# Editing a minibinder against a Thermaerobacter death-on-curing family protein

Target sequence: MNLTPAQILYLHELALEFGGGTPGILDPGRIEAAIARALQTAAGQPAYPSPFQRAAACAHSLARSHPFADANKRTAFLVLGLWLAAEGYLLDPPPHEAVQAMERVATGRWNEHELAHWAERWARRRPS

Starting binder, 70 residues: QKPFEEFFFKLLKEFKEFFEFFDNAFDVSDDPDDPKLRKKLREKLREFVKKFKKFFKKGKFDFEDFKKFN

Structure prediction before any mutation:
């Protein structure tokens, strides 16, 4: 299941409600670009064939491109978790792991594949 | 303890319900710059957050850990 820009904007408003920060969208085109990156094809094949890779590509793009005034890392984490939940996986890292992972992404220490592998480690199949 | 598992499970359920309602009540594009869309999202968000905070007020989810993300 793919997230829409409106759904990401909702998650950003939720991120502000839970953690505080300044509201505002600096560049809405970066929200659209993050979704487009996750769904892009190369040579007729998905660039990100697994749900972990797609969710991570979107979240990584949000954290790196900074479309919001505040809460970009929080929003990216919510996107990662909700995308995976829609695909049948519940992301459940210890909180300090989640903070570290998103910090590594935001500072350029991790690419989207490293984030995807991390998410695979901490996700479990959703119970029926 | 599985704080994010319960959080994302509950978020997915409430998110689907919210956006099913939103799609039925809102006939404008998903343009993130649309002020009418953002106003409606904020109104519905406040209702959702109120319900969600009541659920987690029982100590199942620690919002202080969530604030550690800048």
């Amino acid at each position: 299941m793919n997230l829409t820009p409106a759904q990401i904007l909702y998650l950003h408003e939720l991120a502000l409600e839970f953690g505080g920060g300044t509201p505002g969208i600096l560049d809405p085109g970066r929200i659209e670009a993050a979704i487009a990156r996750a769904l892009q094809t190369a040579a007729g094949q998905p660039a990100y064939p697994s749900p972990f890779q797609r969710a991570a590509a979107c979240a990584h793009s949000l954290a790196r491109s900074h479309p919001f005034a505040d809460a970009n890392k929080r929003t990216a984490f919510l996107v990662l978790g909700l995308w995976l939940a829609a695909e049948g996986y519940l992301l459940d890292p210890p909180p300090h792991e989640a903070v570290q992972a998103m910090e590594r992404v935001a500072t350029g220490r991790w690419n989207e594949h490293e984030l995807a592998h991390w998410a695979e480690r901490w996700a479990r199949r959703r119970p029926s | 303890q599985k704080p994010f598992e319960e959080f994302f499970f509950k978020l997915l359920k409430e998110f689907k319900e919210f956006f099913e309602f939103f799609d039925n009540a809102f006939d404008v594009s998903d343009d993130p710059d649309d002020p009418k869309l953002r106003k409606k999202l904020r109104e519905k968000l406040r209702e959702f957050v109120k319900k969600f905070k009541k659920f987690f007020k029982k100590g199942k989810f620690d919002f202080e850990d969530f604030k550690k993300f800048n």

The site on this death-on-curing family protein is largely helical. Target F77, L78 and L82 form a hydrophobic patch, flanked by target Y10, L14 and F18 and by a strand carrying target L90 and L91. Target E17, R74 and D92 add charge. The binder meets this surface with three helices rich in phenylalanine.

All structures and binding outcomes here come from computation, not measurement. Each mutant is made from, and compared with, the best design so far, called the reference. Residues belong to the binder unless marked as the target's.

## F4V/F9K/L41K

What happens when three hydrophobic residues shrink or gain charge? Predicted affinity is lower for F4V/F9K/L41K. In the reference, helix 1 sets F4 against target F77, P93 and P95, and F9 against target L90 and R126, while L41 has no steady partner. The mutant cannot be placed reliably, so lost aromatic contact is only a plausible cause.

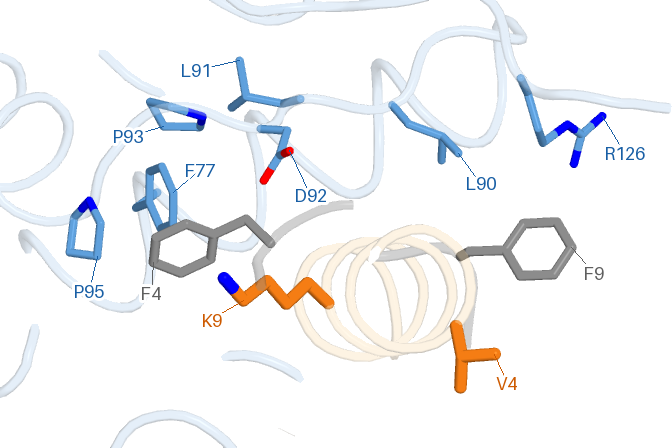
F4V/F9K laid onto the earlier pose near target F77, L90 and P95, with old side chains gray, new ones orange and target residues blue. The close-ups each come from a single predicted structure, whose polar contacts are dashed; the text goes by what most predictions agree on, which may be fewer bonds.

## F18R/F63I/F69W

Can these three phenylalanines be exchanged? F18R/F63I/F69W ranks lower. Originally, binder F18 touches target Y10, F63 touches target F18, and F69 lies against target R74, F77, A98 and V99. With no dependable model of the mutant complex, no single edit can be blamed.

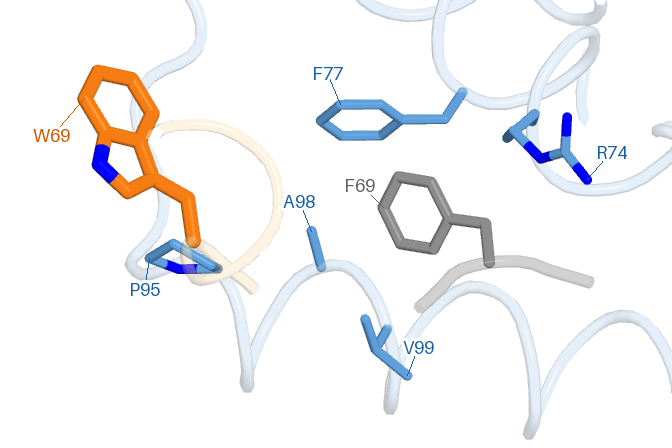
F69W laid onto the earlier pose beside target R74, F77 and V99.

## K67W/F69L

What if the aromatic ring near the C-terminus changes position? Predicted affinity increases, and K67W/F69L becomes the reference. In helix 3, K67 touches only target G19, whereas W67 reaches target F18 and L78 and makes a backbone hydrogen bond with target R74. In the tail, L69 keeps its own such bond and trades target F77 and A98 for target K73 and E103. Greater hydrophobic burial may explain the gain, though neither edit is tested alone.

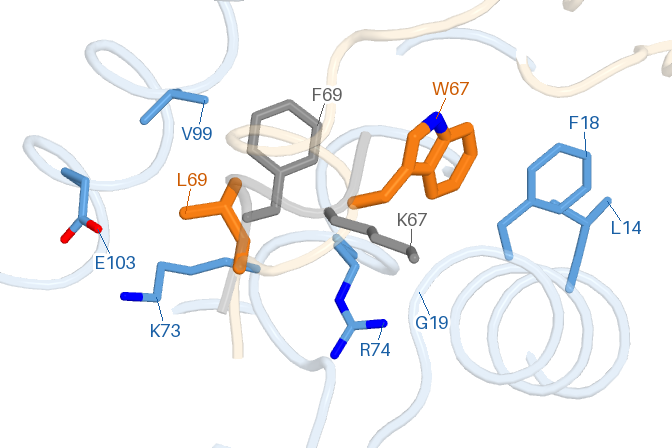
K67W/F69L with target F18, K73, R74, V99 and E103.

## L12W/L45F/E64K

How do two larger side chains and a charge reversal fare? L12W/L45F/E64K is predicted to be advantageous and is carried forward. Like leucine, W12 meets target L82, A85, A86 and R126. F45, in helix 2, keeps target Y10 and adds target E13. Position 64 has no steady contact either way, and W67 loses target L78. The rings may cover the surface more fully, but the credit belongs to the set.

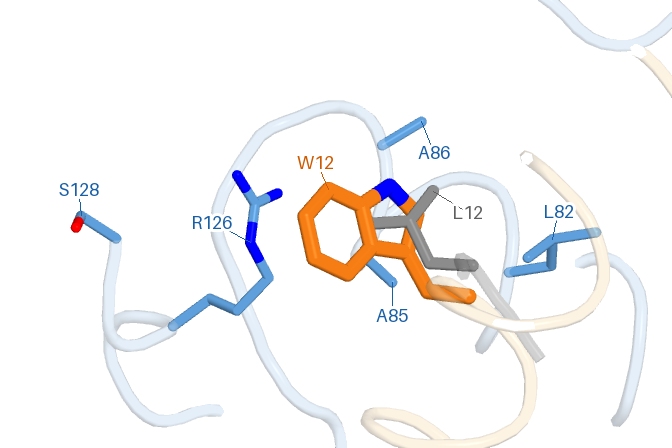
L12W beside target L82, A85, A86 and R126.

## F8M/K53L

Can flexible nonpolar chains replace a ring and a charge? F8M/K53L ranks far lower. Reference F8 nestles among target F77, L78, G81 and L91, where the glycine leaves room for a ring. K53 lies along target E17 and F18 and hydrogen-bonds to the former's backbone, which leucine's side chain cannot do. Either loss could matter, but the mutant's placement is uncertain.

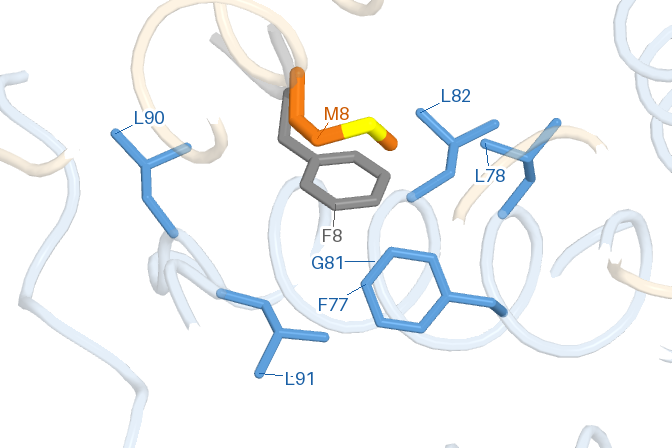
F8M laid onto the earlier pose among target F77, L78, G81 and L91.

## V49H/D65Y

What do new rings in helices 2 and 3 bring? Predicted affinity decreases with V49H/D65Y. V49 rests on target L14 and E17, but H49 meets target Y10 instead, and binder F18 and F19 lose that tyrosine. Position 65 only grazes target V99 in either form. The larger, more polar histidine may disturb its neighbours' packing.

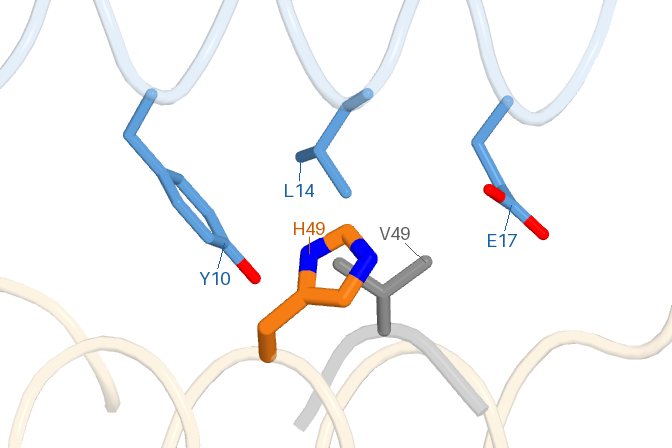
V49H with target Y10, L14 and E17.

## F8Y/F15R/N70F

What follows from a more polar helix 1 and an aromatic terminus? F8Y/F15R/N70F is predicted to be very damaging. Y8 loses target L78, and R15 gives up the phenylalanine's contacts with target Q7, Y10, L11 and L82. N70 hydrogen-bonds to the backbone of target A71, N72 and K73, whereas F70 lies against target R74, F77, A98, V99 and M102 in a shifted pose. The new contacts apparently fail to repay the losses.

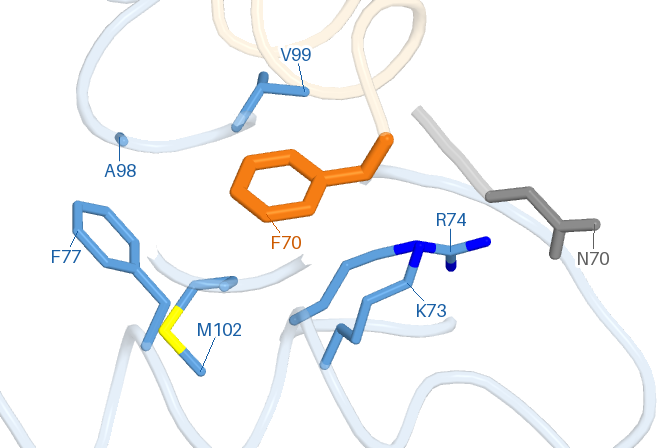
N70F near target R74, F77 and M102, with the old binder laid onto the new pose.

## L11N/F19M

Does helix 1 accept an amide and a methionine here? Predicted affinity is much lower for L11N/F19M. In the reference, binder L11 touches target L11 and L82, and F19 covers target A6, Q7 and Y10. No trustworthy pose emerges, but burying asparagine between leucines would probably leave its amide without hydrogen-bond partners.

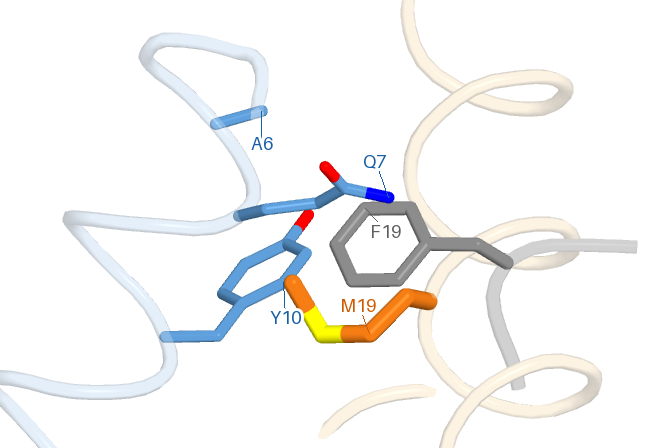
F19M beside target A6, Q7 and Y10.

## V49M/F66N

What if position 49 lengthens while 66 turns polar? V49M/F66N ranks far lower. It replaces the compact valine beside target L14 and E17 and the ring against target R74 and F77. Crowding and lost hydrophobic contact are both possible, though the model is too uncertain to show either.

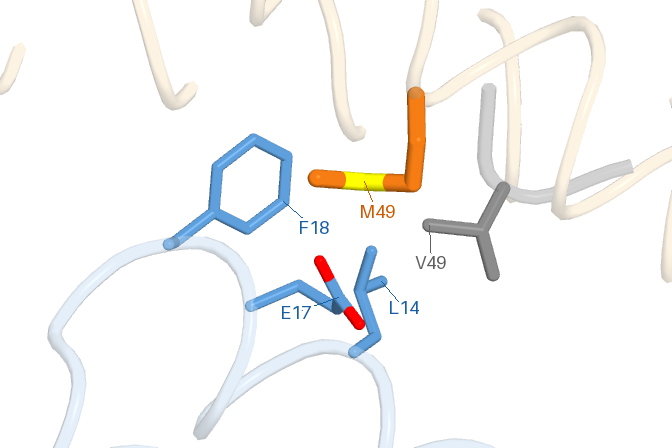
V49M near target L14, E17 and F18.

## F9M/K53R

Is it enough to conserve hydrophobicity and charge? Predicted affinity decreases with F9M/K53R. M9 retains target L90 and R126 and adds target P127. R53 keeps target F18 and the hydrogen bond to target E17's backbone, but no longer lies along that glutamate. These modest differences do not clearly explain the result.

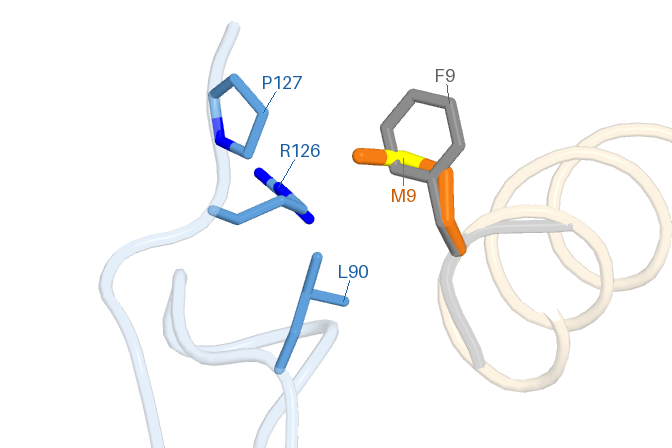
F9M with target L90, R126 and P127.

## F52Y/K53E

How does helix 2 respond to a hydroxyl and a reversed charge? F52Y/K53E is predicted to be severely damaging. Reference F52 sits against target L14 and F18, a nonpolar setting for a hydroxyl, and E53 would bring negative charge near target E17. Both explanations are inferences, since the mutant has no reliable pose.

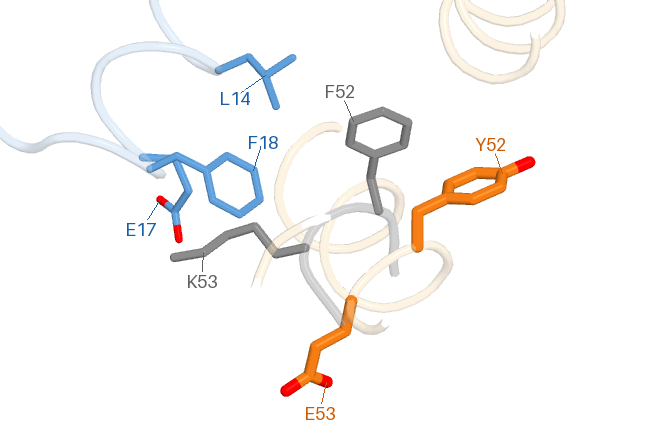
F52Y/K53E beside target L14, E17 and F18.

## K2E/F9S/F52Y

What happens to F52Y in different company? Predicted affinity is far lower for K2E/F9S/F52Y. Y52 and V49 both lose target L14, and the short S9 no longer reaches target R126. In the N-terminal loop, K2E swaps one like-charge neighbour, target R124, for another, target D92. Tyrosine at 52 is again suspect but not isolated.

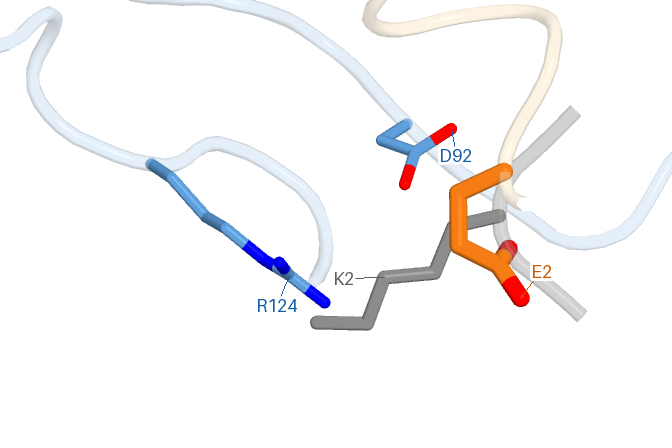
K2E with target D92 and R124.

## F4Y/F15L/N70F

How does a terminal phenylalanine fare with milder helix 1 edits? F4Y/F15L/N70F ranks much lower. The pose moves, and Y4 keeps only target P95, losing target F77, P93 and A98 and the backbone hydrogen bond to target D92. L15 keeps only target L82. F70 again trades hydrogen bonds to the target's backbone for packing, possibly a poor exchange.

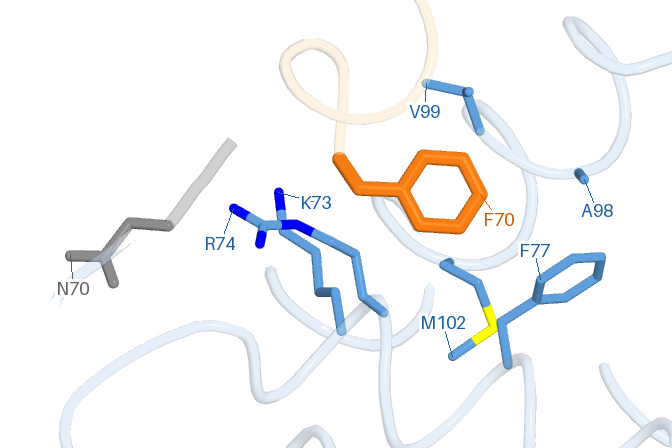
N70F among target K73, R74, F77 and V99, with the old binder superposed on the new pose.

## E5R/F56I

What comes of reversing a charge in helix 1 and trimming helix 2? Predicted affinity is higher, so E5R/F56I joins the reference. E5 places a negative charge beside target D92. R5 forms a salt bridge there, keeping the backbone hydrogen bond and the contact with target L90. I56 settles against target F18, which F56 only brushes. Both charge pairing and closer fit may contribute.

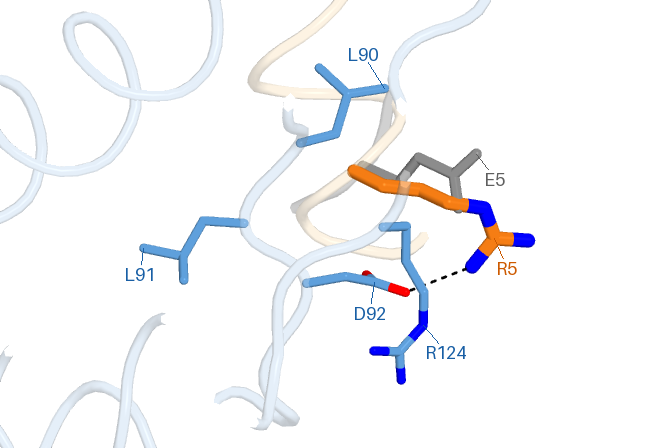
E5R beside target L90, L91, D92 and R124.

## R5Q/F45S/F66N

Can neutral polar residues serve at these positions? Predicted affinity decreases sharply with R5Q/F45S/F66N. Q5 keeps the backbone hydrogen bond to target D92 but loses the salt bridge. N66 leaves target R74 and F77 and scarcely reaches target V99. In the altered pose, S45 still meets target Y10 and E13 and adds target L14, which F52 loses. The cost may be shared among the edits.

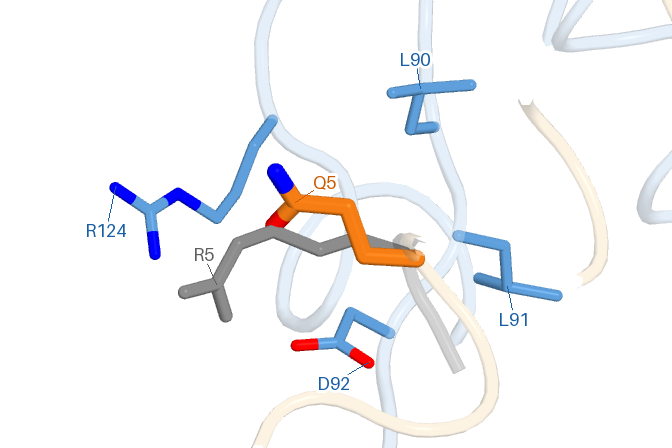
R5Q near target L90 and D92.

## F15L/F66I

Can aliphatic side chains stand in for two rings? F15L/F66I is predicted to be tolerated, ranking about level, and the reference stays. L15 only skims target L11 and L82, while I66 keeps target F77 and exchanges target R74 for target A98 and V99. W67 also gains target L78, and L69 gains target M102. Set against both F66N mutants, this suggests that 66 needs hydrophobicity more than a ring, although the two edits could offset each other.

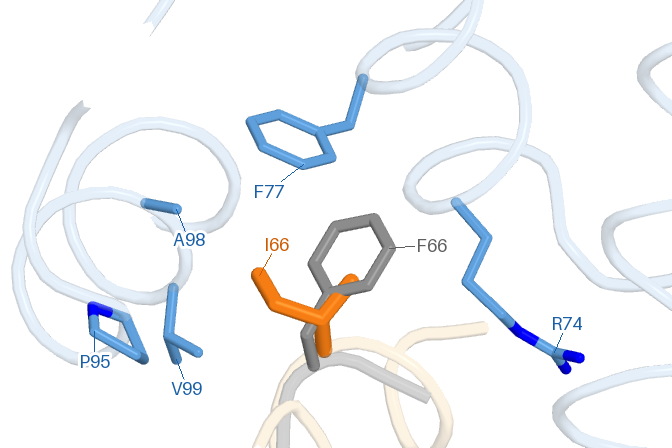
F66I with target R74, F77, A98 and V99.

## E5R/L12W/L45F/F56I/E64K/K67W/F69L

The best design carries these seven edits and is far superior to the start by the score, with a confidently predicted interface.

Final sequence: QKPFREFFFKLWKEFKEFFEFFDNAFDVSDDPDDPKLRKKLREKFREFVKKFKKFIKKGKFDFKDFWKLN

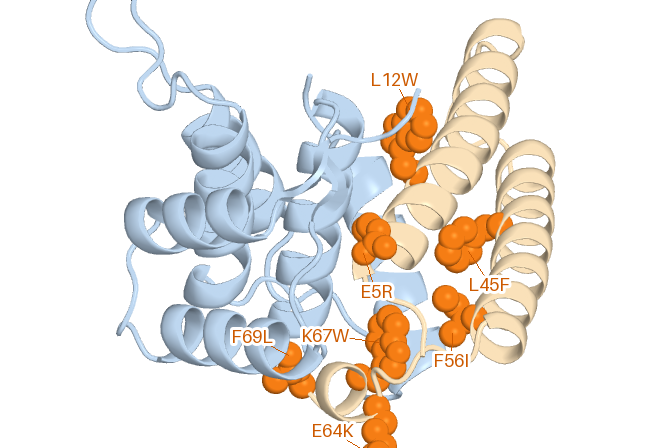
The final complex, with the target pale blue, the binder pale orange and side chains that differ from the start as orange spheres.

## What this target wants

The predictions favor a broad hydrophobic face on helix 1: F4 and F8 around target F77, F9 by target L90, L11 and W12 near target L11 and L82 respectively, and F15 and F19 by target Y10. On helix 2 they favor an aromatic residue at 45, a compact valine at 49, and nonpolar F52 and I56 against target F18. Near target R74 and F77, they favor phenylalanine or isoleucine at 66, together with W67 and L69.

The favored polar residues have definite partners: R5 with target D92, K53 with target E17, and N70 with the backbone of target N72 and K73.

Because edits always come in groups, these preferences remain inferences. The predictions argue against acidic residues beside target D92 or E17, hydroxyls on the rings at 4, 8 and 52, polar residues at 9, 11, 15 or 66, extra bulk at 49, and phenylalanine at 70.